A tryptophan on a strand of the probable chorismate pyruvate-lyase from Ferrimonas marked a largely hydrophobic site, shared with several leucines and the target's first helix. A 67-residue minibinder was modelled against this site and then mutated. All structures and binding outcomes described here were computed, not measured.

Target sequence: MQALIAAMEQPLPPALASWLQDRNSLTLRLKTQCRQFDVQRLAEGRELALDSGPGWQVGDPLWQREVLLLLDGVPWVYALTEVPLATLAAGDIDFPSLGERPLGELLFTNDRLSRGELHLTRHDHKSRAGRVALELGQNFSEPLWGRSRQFTLSGRPLRVNEIFLPAAEQALKAGLD

Starting binder: SMTDAELERMLERKFSKFVIIYVEMLLRQAQKEMGEARGAGNRKDIRFLRSALKALRAVLRRKRAQQ

Backbone model:
Amino acid sequence: MQALIAAMEQPLPPALASWLQDRNSLTLRLKTQCRQFDVQRLAEGRELALDSGPGWQVGDPLWQREVLLLLDGVPWVYALTEVPLATLAAGDIDFPSLGERPLGELLFTNDRLSRGELHLTRHDHKSRAGRVALELGQNFSEPLWGRSRQFTLSGRPLRVNEIFLPAAEQALKAGLD
Amino acid sequence: SMTDAELERMLERKFSKFVIIYVEMLLRQAQKEMGEARGAGNRKDIRFLRSALKALRAVLRRKRAQQ
């Protein structure tokens, strides 16, 4: 009840509202905001699912990839890609070989890709994204805003999560002037 | 004190002002909190969340019908 009441009193921040609702490639839009765009890989490998998702239940094995999206050297987005092993095994995209290539561009240009529902998410200090923000020295008081989108690649599901870090919101607030 | 119907109408008016994707997030949050409230036996929270869930679902039906 406390979190719902707090959310009702703190609607979408104006600086992020259009970004959170944008159904087009986040990566392409981020590139318009910087001179240099980089992807930094934080982790990748097989993990057990901590929640249910498209085509999986808690405890199912997933391939996961964690990256930071950097604009002019500043981390703006923490991105988590979650791929069921069956989707990985289909071989349409070799996710483990991506290295530091931007996944959003690969997914967005793939003819066999179908984009599903877009959901808003919140990430507190105990979340992985929140811990990453703190490790980067980006402090915050309210839970971070993110989005989760399901994709179907050749009929098999995956999920991409993109969380705006404090530096992104601060930079976008300055741009509203 | 406010009746359940009065609370639902007030909540519907509040939720109607938000964009659909935000209302969808509030629905997921309310569902999560209802599960926690039932597990803890928190009757006050269960009653409030029941009204909130009804209001959120009504608002979502209306917004989806307008698309």

At the start, the binder's second helix laid I21, Y22 and M25 against target L120, with the latter two also reaching the tryptophan, W145. Further along, binder R28 and E33 made hydrogen bonds to the target. The binder's first and third helices met target M8 and M1, respectively.

For the variant carrying V19→L, L26→F and E33→T, association was predicted to be disfavored relative to the starting design, which was kept. Binder V19 had grazed target L12 and Q21, L26 had rested on target L4 and A7, and E33 had hydrogen-bonded to the backbone of target M1, A3 and L4. Threonine may be too short for those bonds, but no reliable pose emerged and no mutation was isolated.

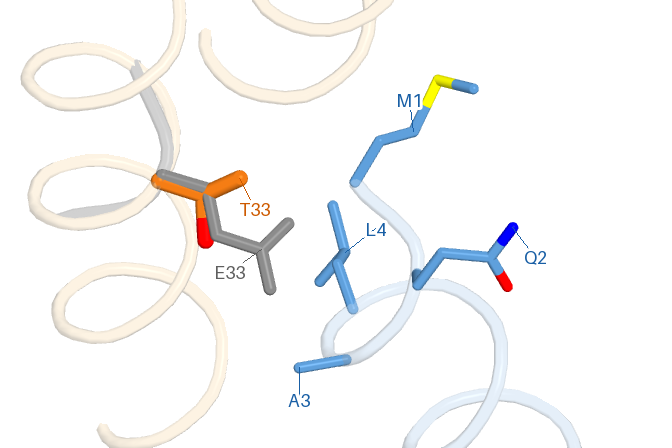
E33→T overlaid on the earlier pose near target M1, A3 and L4, with the old side chain gray, the new one orange and target residues blue. Dashes in these pictures mark polar contacts in a single prediction; the text follows the consensus of the predictions, so the two can differ.

Y22→F raised the predicted affinity and became the running best. Tyrosine had hydrogen-bonded to the backbone of target A7 and Q10. Phenylalanine gave up those bonds, stayed against target L120 and W145, and reached target P11, although binder F18 left target M8. A wholly nonpolar ring may have settled more easily into this hydrophobic patch.

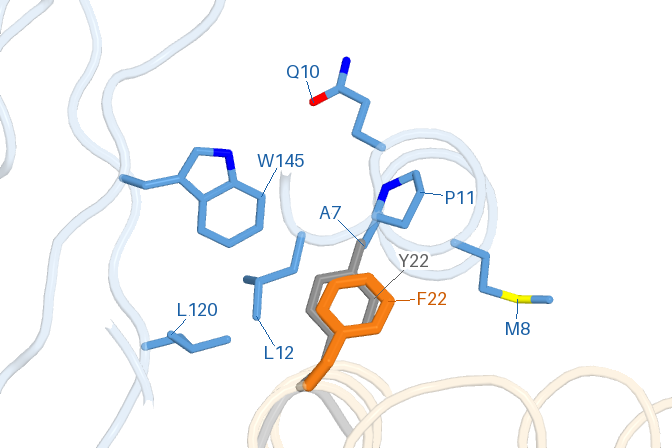
Y22→F among target A7, Q10, P11, L120 and W145.

A52→V, in the third helix, counted as a gain in predicted binding and was carried forward. Like alanine, valine only brushed target L4. Elsewhere, binder M25 gained target R122 and binder L49 gained target M1, while some contacts with target A3 and L4 lapsed. The benefit was perhaps indirect, through a shift of the helices.

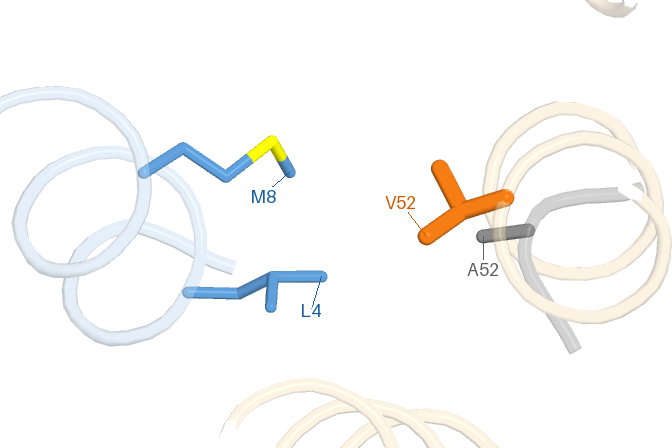
A52→V near target L4 and M8.

Compared with the running best, V23→L showed essentially no change in predicted affinity and was not adopted. Neither side chain at this second-helix position touched the target consistently, and the loss of binder F22's contact with target L12 had no evident cost.

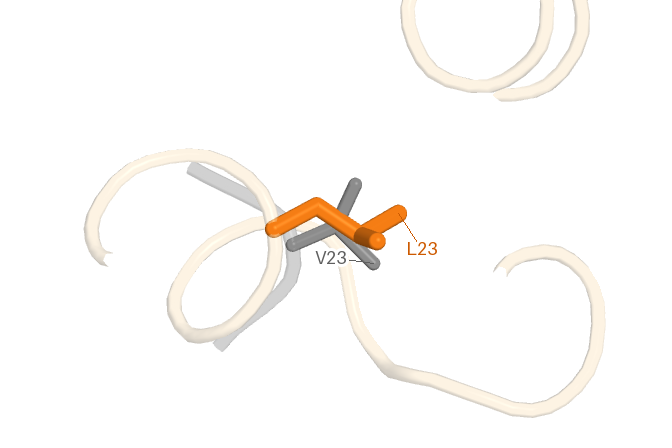
V23→L, with no target residue close enough to be drawn.

With D45→R, predicted affinity was far lower than that of the running best. The third-helix aspartate had lain against target M1, whereas the variant could not be placed with confidence. A long, positive side chain may have been unwelcome near the target chain's amino terminus.

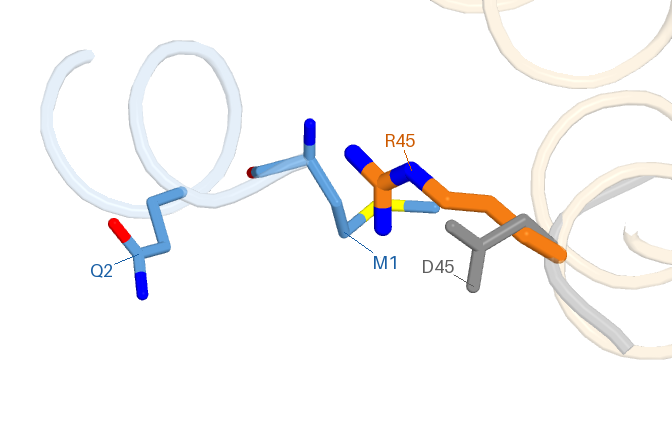
D45→R overlaid on the earlier pose beside target M1 and Q2.

Carrying V19→P, the modelled complex appeared less stable than the running best. Valine, in the loop before the binder's second helix, had packed against target Q21, while proline only skimmed target L12 and Q21. Proline restricts the backbone and may have held this version of the loop in a poorer position.

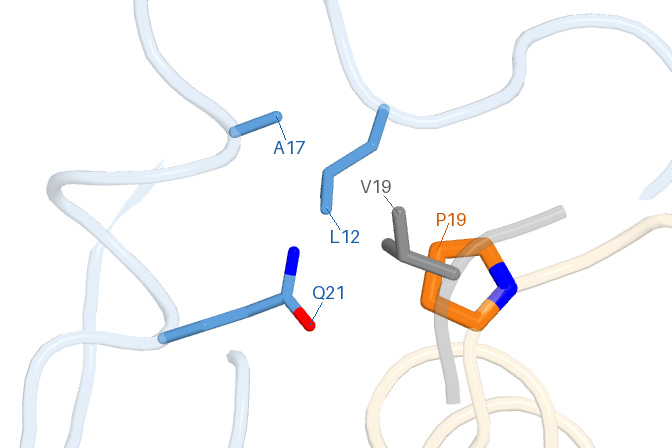
V19→P near target L12, A17 and Q21.

For D45→F, association was predicted to be disfavored relative to the running best. The ring still met target M1, but binder E33 lost its hydrogen bond to that residue's backbone, and binder F22 and M25 lost target L12 and R122, respectively. Hydrophobic bulk apparently could not substitute for the small acid.

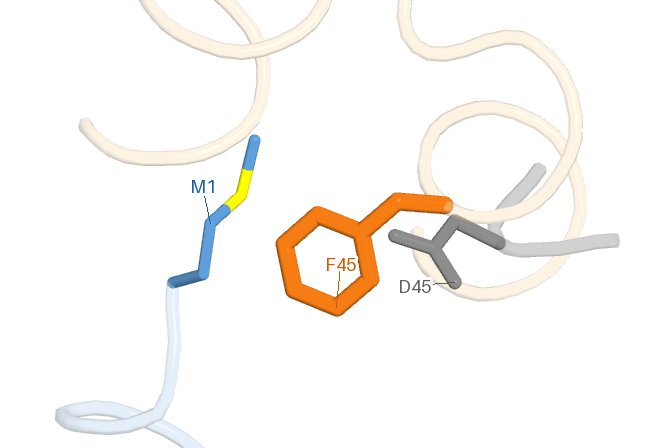
D45→F beside target M1.

I21→F sent the predicted affinity sharply down. Isoleucine had fitted among target L20, Q21, L118 and L120, and the variant had no dependable pose. Both side chains are hydrophobic, so the likely difficulty was the size and shape of the ring.

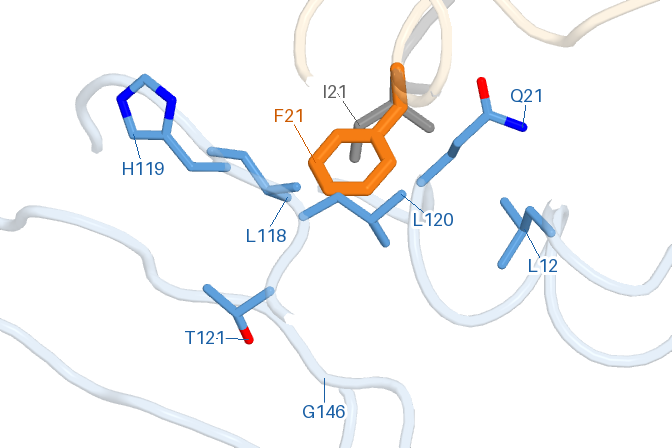
I21→F overlaid on the earlier pose among target L12, Q21, L118 and L120.

A30→S, in the second helix, amounted to a large loss in predicted binding. Alanine had sat against target L4, which serine scarcely reached. Binder E33 also lost its packing with target M1 and its hydrogen bond to the backbone of target L4. A hydroxyl was probably costly to bury against leucine.

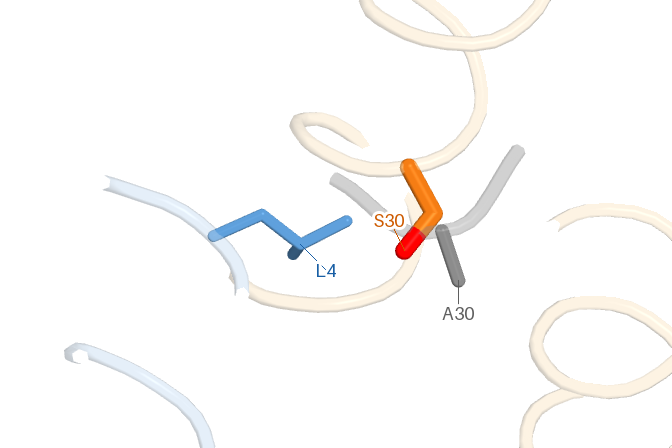
A30→S beside target L4.

Compared with the running best, the variant combining F18→H, V19→P and V23→L showed a gain in predicted affinity, and all three mutations were carried forward. In the loop, histidine kept phenylalanine's contact with target P11, and proline now packed against target L12 as well as Q21. Binder L23 stayed clear of the target, while F22 gained target Q10. Proline alone had hurt and leucine alone had been neutral, which suggested that the loop residues depended on each other. Histidine was never tested alone, however, so the credit belonged to the combination.

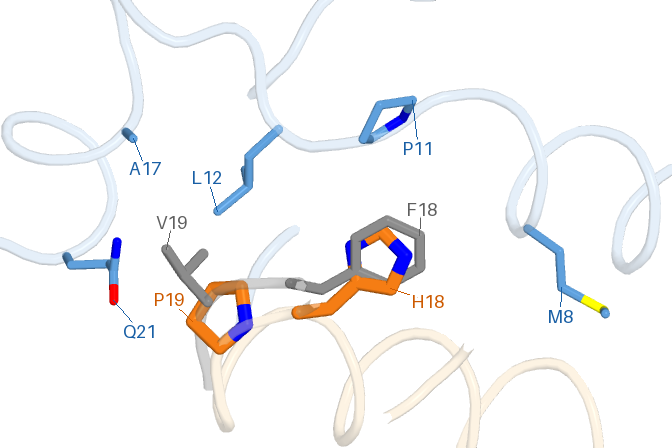
V19→P and F18→H near target M8, P11, L12 and Q21.

With I21→L, predicted affinity was similar to that of the new running best, and isoleucine was retained. Both side chains met target Q21, L118 and L120. The position seemed to accept a branched aliphatic residue of the same size.

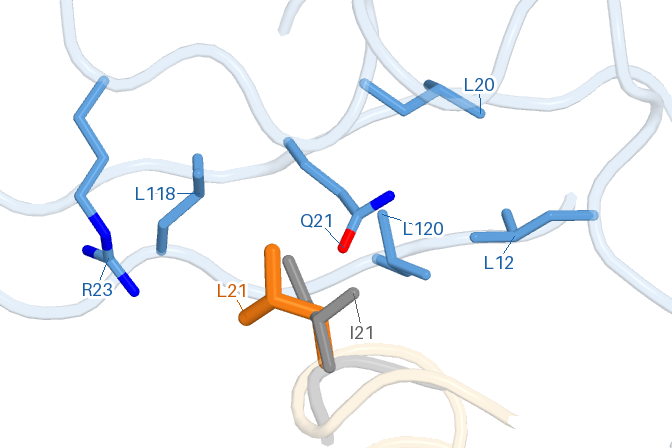
I21→L among target L20, Q21, L118 and L120.

Carrying F15→M in the first helix, the modelled complex appeared far less stable than the running best. Methionine still touched target M8, and binder L11 and H18 gained contacts there. However, binder P19 left target L12, and E33 lost its bond to the backbone of target L4. The rigid ring may have set the binder's seating in a way that a flexible chain could not.

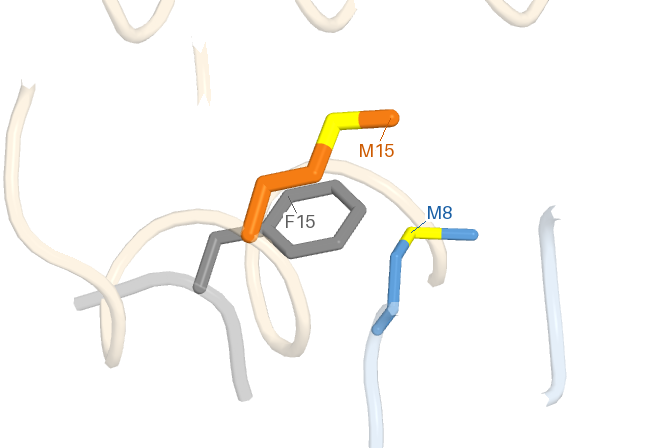
F15→M beside target M8.

For I21→M, F22→Y and R28→P together, association was predicted to be strongly disfavored. Methionine kept isoleucine's partners and added target H119. Tyrosine recovered its backbone hydrogen bonds but left target P11 and L120. Proline lost arginine's hydrogen bonds to target H119 and the backbone of target L120, and may also have distorted the helix. Their separate effects could not be distinguished.

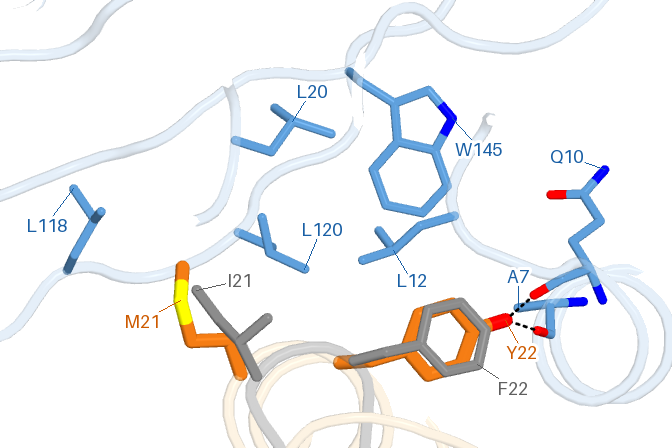
F22→Y and I21→M among target A7, Q10, L118, L120 and W145.

A30→F lowered the predicted affinity greatly. The ring reached target M8 in addition to L4, but binder F22 lost target Q10 and P11, and binder L26 lost target A7. Its bulk probably displaced the helix. Taken with the serine variant, this suggested that position 30 needed to be both small and nonpolar.

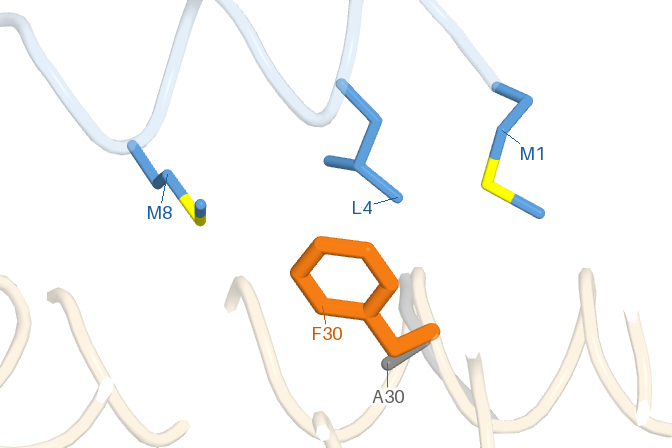
A30→F near target M1, L4 and M8.

R28→Y was a setback for predicted binding. Arginine had lain along target H119 and hydrogen-bonded both to it and to the backbone of target L120, whereas tyrosine found no lasting partner. This strand seemed to suit a long, flexible hydrogen-bond donor.

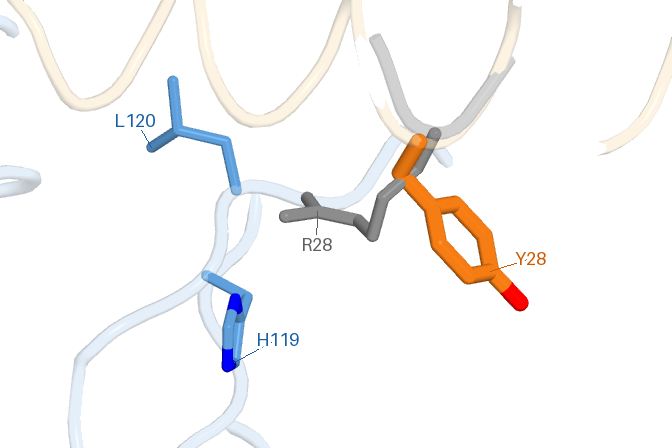
R28→Y beside target H119 and L120.

Compared with the running best, the variant with L11→Y, F15→R and L49→I showed a large loss of predicted affinity. Binder L11 had brushed target M8, F15 had packed against it, and L49 had met target M1. No trustworthy pose remained. Placing a charge against target M8 was a plausible cause, though the other mutations may have contributed.

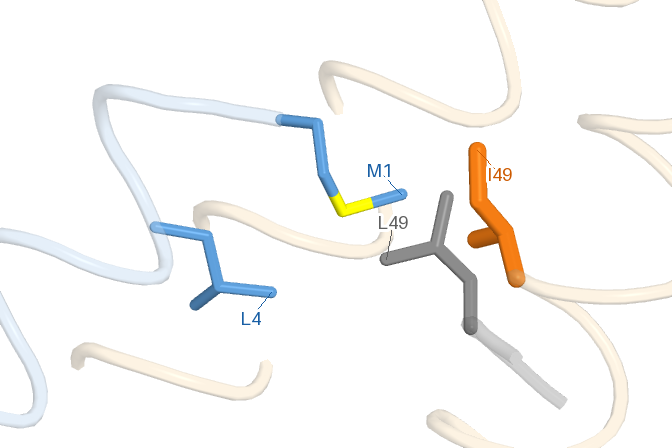
L49→I overlaid on the earlier pose near target M1 and L4.

With I21→Q, E33→Y and L49→F, predicted affinity was far lower, and the binder's placement was again uncertain. Glutamine brought a polar group where isoleucine had met target L118 and L120, tyrosine removed the carboxylate bonded to the backbone of target M1 and L4, and phenylalanine enlarged a side chain that had touched target M1. Any of these could have mattered.

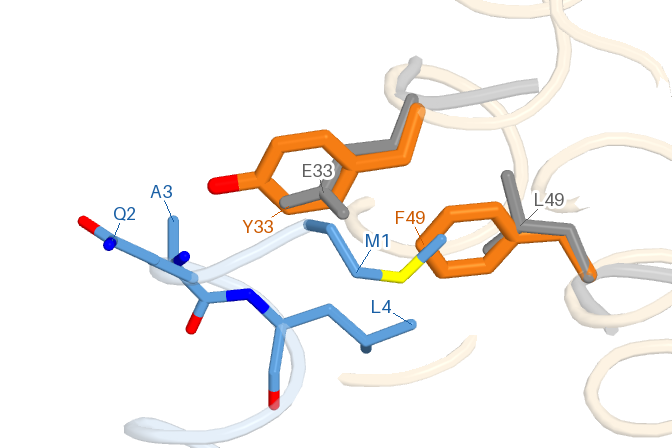
E33→Y and L49→F overlaid on the earlier pose near target M1, A3 and L4.

Carrying H18→F, F22→Y and D45→E, the modelled complex appeared far less stable than the running best. Binder F18 touched target M8 as well as P11, Y22 again traded target P11 and L120 for backbone hydrogen bonds, and E45 stayed on target M1. Binder E33 lost its packing with target M1 and its bond to target L4. The result agreed with a preference for phenylalanine at position 22 but did not isolate it.

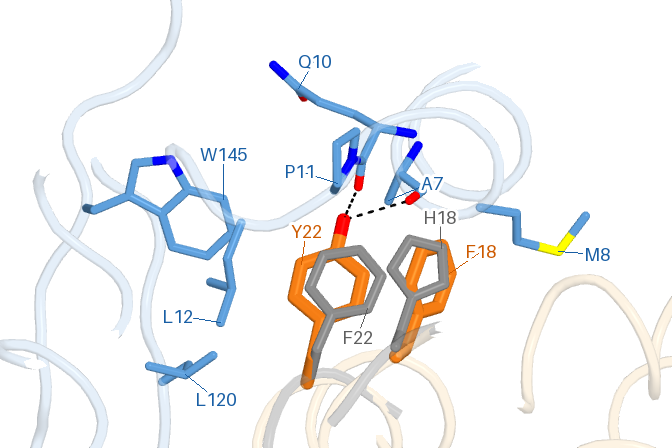
F22→Y and H18→F among target M8, Q10, P11, L120 and W145.

The best design overall therefore carried F18→H, V19→P, Y22→F, V23→L and A52→V. It was predicted to bind far better than the starting design, with a confidently modelled interface.

Final binder: SMTDAELERMLERKFSKHPIIFLEMLLRQAQKEMGEARGAGNRKDIRFLRSVLKALRAVLRRKRAQQ

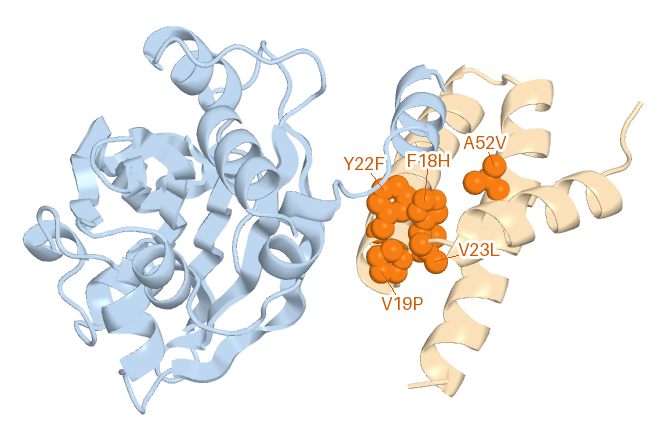
The final complex, with the target pale blue, the binder pale orange and the side chains that differ from the start as orange spheres.

The predictions favored a binder whose second helix offered a closely fitted hydrophobic face: isoleucine or leucine at 21 against target L118 and L120, phenylalanine at 22 against target P11, L12, L120 and W145, and alanine at 30 against target L4. Binder M25, never varied, extended this face. Polar anchoring came from binder R28 at target H119 and L120, and from binder E33 at the start of the target's first helix, although E33 was changed only in combinations. Around that core, the predictions favored phenylalanine at 15 on target M8, aspartate at 45 by target M1, valine at 52, and the H18 and P19 loop together with L23.

They disfavored aromatic rings at binder positions 21, 28, 30 and 45, hydroxyls at 22 and 30, arginine at 45, methionine at 15, and proline at 19 on its own. An added contact or hydrogen bond was no guarantee of better predicted binding, particularly when the established packing shifted to accommodate it.